# Side-chain changes in a minibinder against a Halieaceae oxidoreductase

The starting design was an 88-residue minibinder that laid two helices against a largely helical surface of an oxidoreductase from Halieaceae. All structures and binding outcomes here were computed, not measured.

Target sequence: MTTVTPASGAPVQQRLIRDGAVVADDWLPPAEQTPGEGERRILTLAQWQAAGSPAGAAVQLETDDDPAALLDALPGLALVAVHFEAFTDGRGFSLARRLREAGFTGELRARGSLLPDQAHYLRRCGFNALEFSDPDRLAQARERLAVFSTDYQGAADQPLPLFRRRA

Starting binder sequence: MSSEEKKEKAIREFALMFKNMLEHEVEEAREYFKEKFNPEERKRREREYYNQLLDELLSEFSSLFDELGITPDEKKKLRKLAFELLEQ

Co-folded model of the target and the binder:
């Protein structure tokens, strides 16, 4: 009897929706330890600054962080993540809008304490990536996005805010 | 905590969540209206815009609120609390 053991590689778990599709996550979550050489890990803002603000990094903001610290570096970042300590903390939505208004076109990821019910509004605010560690919540969020994908072109991806478009 | 107390806390939490979700967009609208309209017209347009945004959020969360047993009167309370928070 022959058992097939997968070659060593990335975890098969899928915890990330990006641009409407469930995709593999190439990045490890933030940790207290500095990343090892070659390790693809999301850095906290403090870790990123302490490392000399390197290009190619993935950086996490907390909802009370000031995004000004990374505005000049935005074109070179692999991704920006916003961490929601609680789903009721709406400041993360405002951060997303501010980052897109500043011209960030890369992966903008929402992670932490999120409800699937927020998926549509998260996308409207500029998040193109949603992270859910619970597979049931991931599936619910994807379902919510699929239902609204053709009817809602989110405010962050619209040319003008709604209030300016009304005469 | 009783079921009633838990629901009242959840309503306040959702109102704060709505305020925080809308805060940046509301701030941008206030700046635009301030530059474009007199004070009386600005205030009217701000209130119309808050109502529009809150109606959209209430619609987006309708299924969750139904699952939580939030009644129509409780949704009105939630909306009023969120509106008051936006006006501050």
């Amino acid at each position: 009897m022959t058992t097939v053991t997968p070659a060593s590689g990335a975890p098969v778990q899928q915890r990330l929706i990006r641009d409407g599709a469930v995709v593999a996550d190439d990045w490890l979550p933030p940790a207290e330890q500095t990343p090892g050489e070659g390790e693809r890990r999301i850095l906290t803002l403090a870790q990123w600054q302490a490392a000399g603000s390197p290009a190619g990094a993935a950086v996490q903001l907390e909802t009370d962080d000031d995004p000004a610290a990374l505005l000049d570096a935005l074109p070179g970042l692999a991704l920006v993540a916003v961490h929601f300590e609680a789903f009721t903390d709406g400041r993360g939505f405002s951060l997303a809008r501010r980052l897109r208004e500043a011209g960030f076109t890369g992966e903008l990821r929402a992670r932490g304490s999120l409800l699937p019910d927020q998926a549509h509004y998260l996308r409207r605010c500029g998040f193109n990536a949603l992270e859910f560690s619970d597979p049931d919540r991931l599936a619910q969020a994807r379902e919510r996005l699929a239902v609204f994908s053709t009817d809602y072109q989110g405010a962050a991806d619209q040319p003008l805010p709604l209030f300016r478009r009304r005469a | 905590m009783s079921s009633e107390e838990k629901k009242e806390k959840a309503i306040r939490e959702f109102a704060l969540m709505f305020k925080n979700m809308l805060e940046h967009e509301v701030e941008e609208a206030r700046e635009y209206f301030k530059e474009k309209f007199n004070p009386e017209e600005r205030k009217r347009r701000e209130r119309e815009y808050y109502n529009q945004l809150l109606d959209e959020l209430l619609s987006e969360f309708s299924s969750l609120f139904d699952e939580l047993g939030i009644t129509p009167d409780e949704k009105k309370k939630l909306r009023k609390l969120a509106f008051e928070l936006l006006e501050q």

On binder helix 1, Phe14 and Met17 met the target loop around Phe87, Met21 rested on target Phe93 and Tyr121, and the far end gathered around target Phe163. Helix 2 followed target Asp117 to Arg124, with binder Glu56 forming a salt bridge to that arginine.

## Round 1: p.Tyr32Trp and p.Leu57Ile

Binder Tyr32 lay against target Phe163, and binder Leu57 against target Tyr121. Predicted binding was greatly improved, and the variant became the current lead. Trp32 reached target Arg164 as well as Phe163, while Ile57 added a backbone hydrogen bond to target Tyr121. Binder Glu28 also no longer sat near the like-charged target Glu101. Broader packing and less repulsion may have helped, but neither change was tested alone.

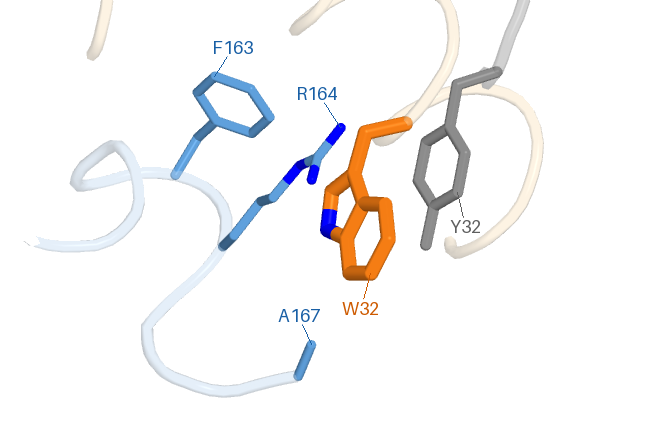
p.Tyr32Trp near target Phe163 and Arg164, with the old side chain gray, the new one orange and target residues blue. These views use one predicted model apiece and draw its polar contacts as dashes; the discussion ignores those that don't recur across predictions.

## Round 2: p.Leu22Phe and p.Phe61Leu

Binder Leu22 touched target Tyr121, and binder Phe61 covered target Asp117 and Gln118. The variant was a far poorer predicted binder than the current lead and was dropped. It could not be placed reliably on the target, so crowding at position 22 and loss of the ring at 61 were only possible explanations.

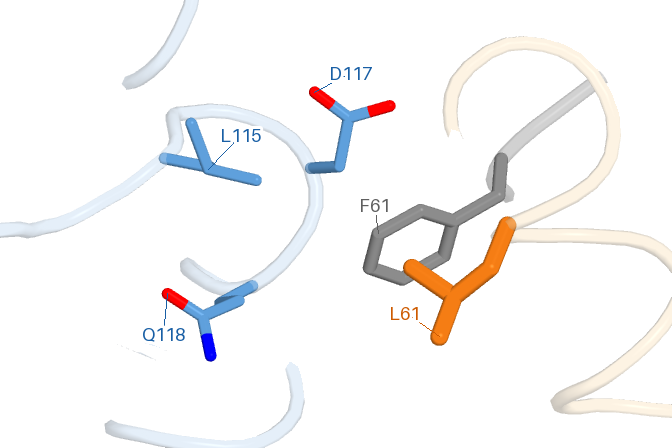
p.Phe61Leu beside target Leu115, Asp117 and Gln118.

## Round 3: p.Glu25Lys and p.Ala29Leu

In the current lead, Glu25 formed a salt bridge with target Arg124, and Ala29 met target Phe163. Predicted binding was sharply reduced, and neither change was kept. No dependable pose emerged. Lysine would plausibly repel the arginine, although the bulkier leucine may also have interfered.

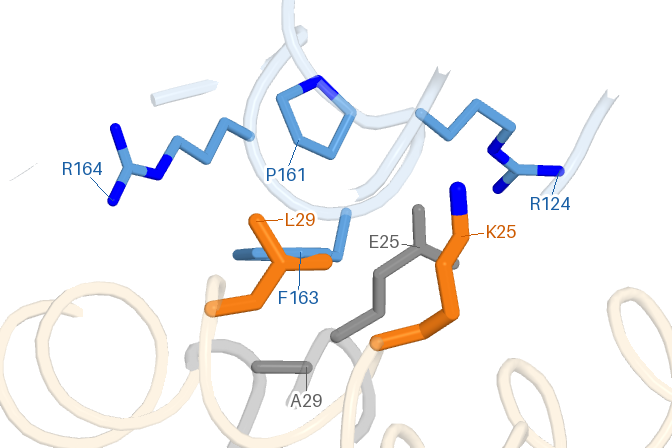
p.Glu25Lys and p.Ala29Leu laid onto the earlier design's pose, near target Arg124 and Phe163.

## Round 4: p.Leu53Ile and p.Glu60Met

Binder Leu53 grazed target Arg124. Binder Glu60 contacted target Tyr121 and Phe148 and held target Arg144 through a salt bridge and a backbone hydrogen bond. This pair gave a poorer predicted binder, so the current lead stood. Ile53 remained marginal, while Met60 lay against target His120 and Phe148. Losing the links to target Arg144 may have outweighed a new backbone hydrogen bond between binder Met21 and target Tyr121.

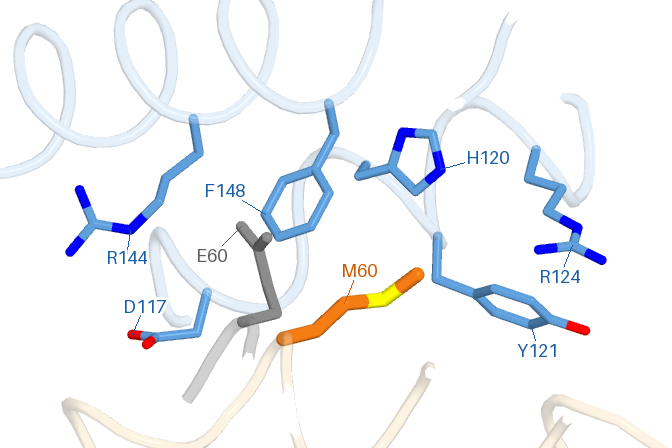
p.Glu60Met among target His120, Tyr121, Arg144 and Phe148.

## Round 5: p.His24Lys and p.Glu60Leu

Binder His24 leaned on target Arg97, and binder Glu60 was paired with target Arg144. Predicted binding was heavily reduced, and both changes were discarded. The pose was too uncertain to assign contacts, but adding a positive charge and removing a negative one probably suited this arginine-rich surface badly.

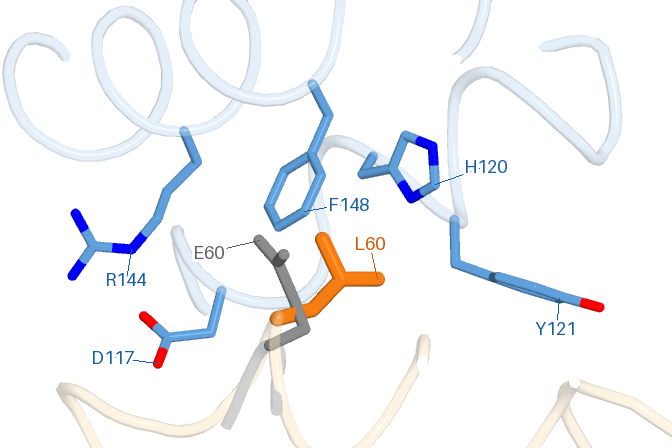
p.Glu60Leu near target Tyr121, Arg144 and Phe148.

## Round 6: p.Met17Val and p.Trp32Tyr

Binder Met17 sat on target Phe87 and Thr88, and binder Trp32 on target Phe163 and Arg164. The result was a much poorer predicted binder, which was set aside. With no trustworthy pose, the cause stayed open: valine may have been too short to reach the loop, and restoring tyrosine may have undone part of the first round's gain.

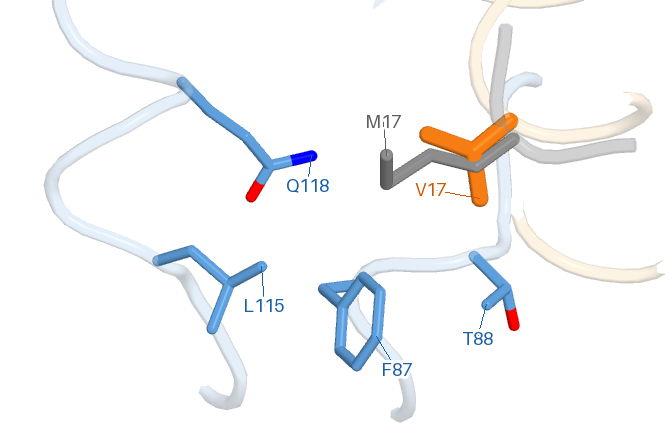
p.Met17Val beside target Phe87 and Thr88.

## Round 7: p.Asn20Tyr

Binder Asn20 rested against target Gly90. This single change greatly improved predicted binding and entered the current lead. Tyr20 spanned target Gly90 and Arg91, and binder Glu13 gained contact with target Thr88. Glycine leaves the backbone exposed, so a flat ring probably covered this patch better than the small amide had.

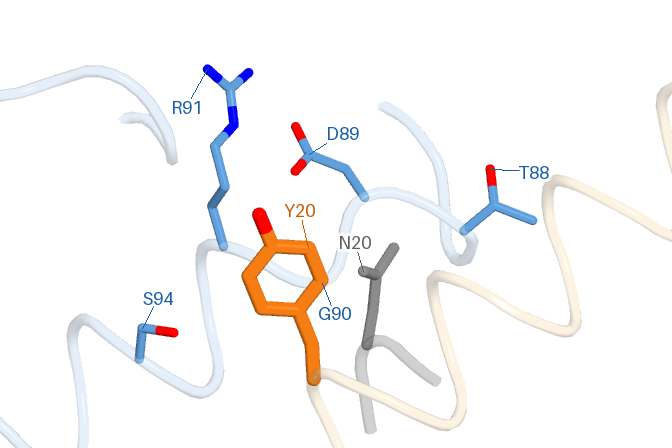
p.Asn20Tyr near target Gly90, Arg91 and Ser94.

## Round 8: p.Phe14Leu and p.Glu60His

Binder Phe14 touched target Phe87, while binder Glu60 contacted target Asp117, Tyr121 and Phe148 and bridged to Arg144. The variant was a better predicted binder, and both changes were carried forward.

Leu14 only brushed the target loop. His60 fitted against target His120, Tyr121 and Phe148, giving up the salt bridge to Arg144 but keeping the backbone hydrogen bond. Binder Ser63 gained a hydrogen bond to that arginine, and binder Leu64 reached target Phe87 and Leu115. A polar ring may suit the aromatic surroundings of position 60, though the credit could not be divided between the changes.

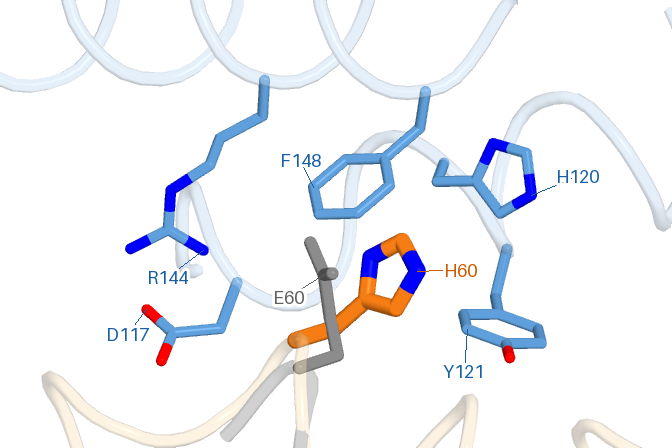
p.Glu60His among target His120, Tyr121, Arg144 and Phe148.

## Round 9: p.Leu14Val

Binder Leu14 made only glancing contact with target Phe87 and Thr88. With valine, predicted binding was reduced, so leucine stayed. Val14 had no consistent contact with the target, suggesting that even a light touch on this loop was useful.

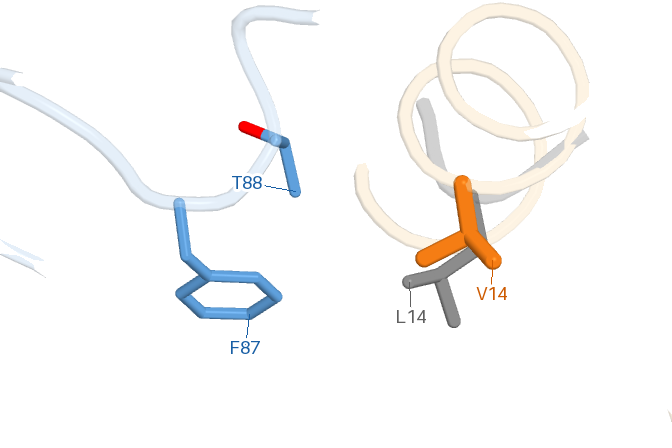
p.Leu14Val near target Phe87 and Thr88.

## Round 10: p.Leu22Val

Binder Leu22 lay against target Tyr121. Predicted binding was essentially unchanged, and the current lead was retained. Val22 met the same ring, so a smaller aliphatic side chain apparently sufficed.

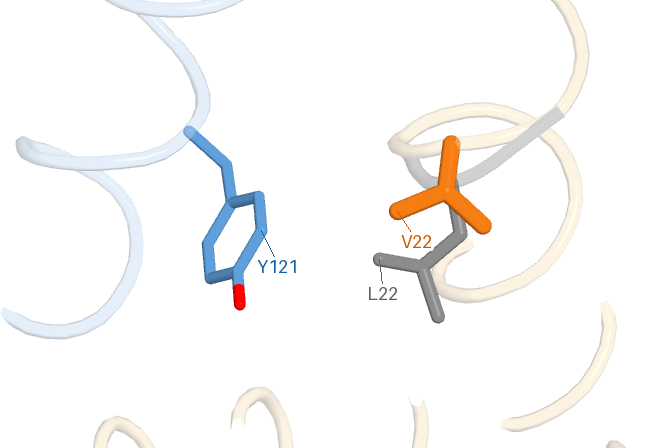
p.Leu22Val beside target Tyr121.

## Round 11: p.Glu28Asn and p.Phe61Ser

Binder Glu28 had no stable target contact, whereas binder Phe61 covered target Asp117 and Gln118. A far poorer predicted binder resulted and was not kept. Asn28 stayed out of contact, and Ser61 scarcely reached target Asp117. Despite new contacts elsewhere, binder Glu56 lost its salt bridge and binder Ile57 its backbone hydrogen bond. Removing the ring probably unsettled helix 2.

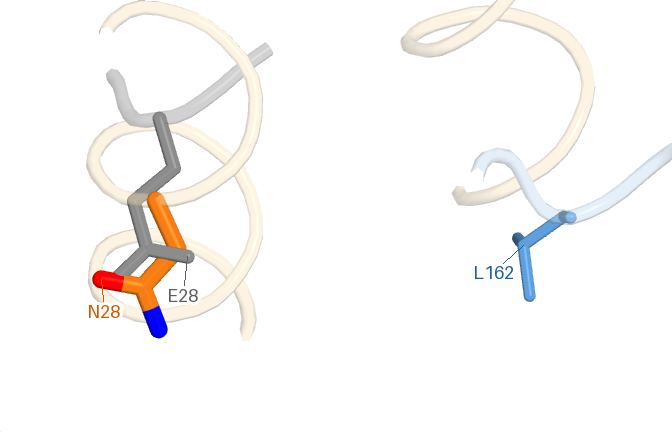
p.Glu28Asn near target Leu162.

## Round 12: p.Glu13Lys and p.Leu64Met

Binder Glu13 touched target Thr88. Binder Leu64 nestled against target Phe87 and Leu115, with a backbone hydrogen bond to Asp117. The changes left predicted binding about the same and were not adopted. Lys13 only skimmed the threonine, but Met64 preserved leucine's contacts, as might be expected of a flexible hydrophobic side chain of similar size.

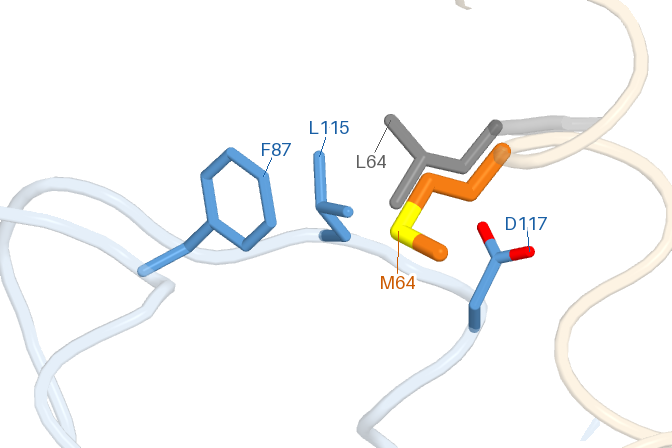
p.Leu64Met beside target Phe87, Leu115 and Asp117.

## Round 13: p.Met17Phe and p.Leu64Ile

Binder Met17 contacted target Phe87 and Thr88, and binder Leu64 engaged target Phe87, Leu115 and Asp117. Predicted binding was greatly reduced, leaving the current lead in place. Phe17 traded target Phe87 for Phe93, and Ile64 lacked the backbone hydrogen bond. Binder Tyr20 and Glu23 also lost contact with target Arg91 and Ser94, respectively. Either the rigid ring or isoleucine's branching near the backbone may have shifted the fit.

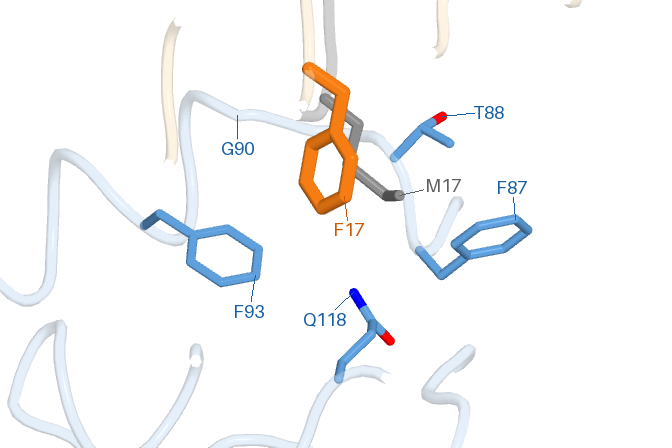
p.Met17Phe among target Phe87, Thr88 and Phe93.

## Round 14: p.Tyr20Leu and p.Glu28Leu

Binder Tyr20 covered target Gly90 and Arg91, while binder Glu28 had no lasting partner on the target. The variant was a poorer predicted binder and was dropped. Leu20 kept only target Gly90, and binder Glu13 parted from target Thr88. Leu28 reached target Phe163, which apparently did not make up for the missing ring.

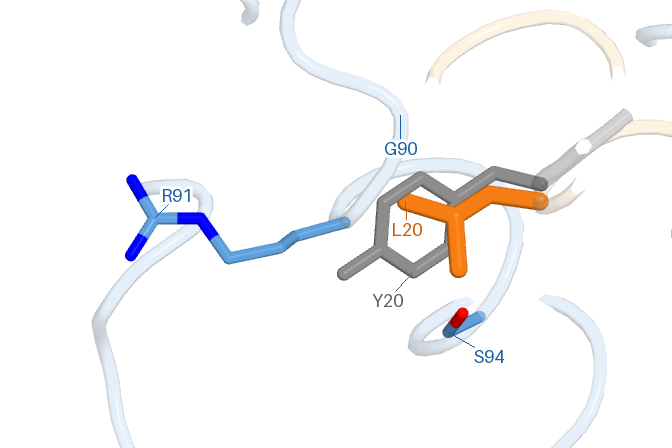
p.Tyr20Leu near target Gly90, Arg91 and Ser94.

## Round 15: p.Glu23Ile and p.Phe61Tyr

Binder Glu23 formed a hydrogen bond with target Ser94, and binder Phe61 lay over target Asp117 and Gln118. Together the changes strongly reduced predicted binding, and neither was retained. Ile23 lost contact with the target. Tyr61 kept its neighbors, but binder Leu64 lost its backbone hydrogen bond. The missing carboxylate, a poorly accommodated hydroxyl, or both could have been responsible.

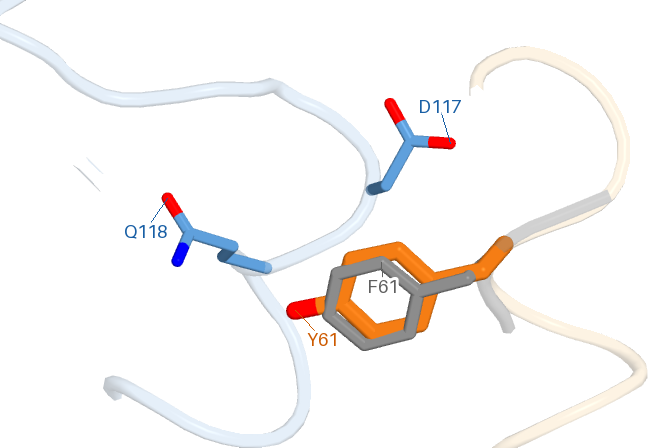
p.Phe61Tyr beside target Asp117 and Gln118.

## Round 16: p.Ile57Phe

Binder Ile57 met target Tyr121 through packing and a backbone hydrogen bond. Phenylalanine made a poorer predicted binder, so isoleucine remained. Phe57 kept the hydrogen bond but not the packing. Although some contacts formed elsewhere, helix 1 lost contacts with target Thr88, Arg91 and Ser94, suggesting that the larger side chain nudged the binder out of position.

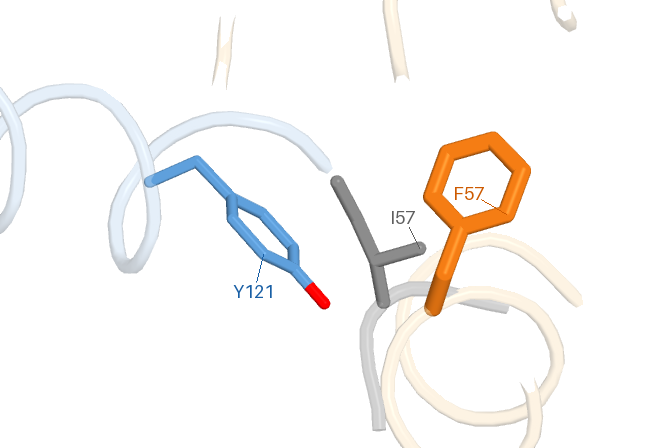
p.Ile57Phe beside target Tyr121.

## The final design

The best design came from round 8 and carried p.Phe14Leu, p.Asn20Tyr, p.Tyr32Trp, p.Leu57Ile and p.Glu60His. It was a far better predicted binder than the start, with a confidently modelled interface, although Trp32 was no longer among its steady contacts.

Final binder sequence: MSSEEKKEKAIRELALMFKYMLEHEVEEAREWFKEKFNPEERKRREREYYNQLLDEILSHFSSLFDELGITPDEKKKLRKLAFELLEQ

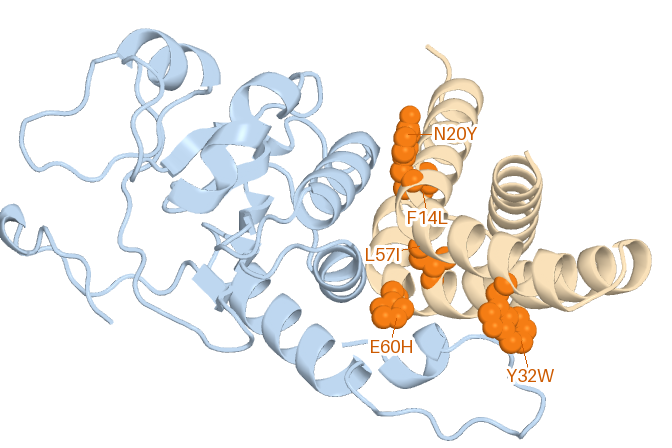
The final complex, with the target pale blue, the binder pale orange and side chains that differ from the start as orange spheres.

## What this target wants from a binder

On binder helix 1, the predictions favored tyrosine at 20 over target Gly90 and Arg91, the only gain traced to a single change. They also favored leucine over valine at 14. The best design held methionines at 17 and 21 against target Phe87, Phe93 and Tyr121, and either leucine or valine served at 22. Binder Glu23 bonded to target Ser94, while glutamates at 25, 27 and 56 paired with target Arg97 or Arg124.

On helix 2, the favored pattern was isoleucine at 57, histidine at 60, phenylalanine at 61 and leucine or methionine at 64, with Ser63 bonding to target Arg144.

The predictions argued against phenylalanine at binder position 57. Less certainly, because the changes came in pairs, they disfavored lysine facing the target's arginines, valine or phenylalanine at 17, methionine or leucine at 60, and leucine, serine or tyrosine at 61.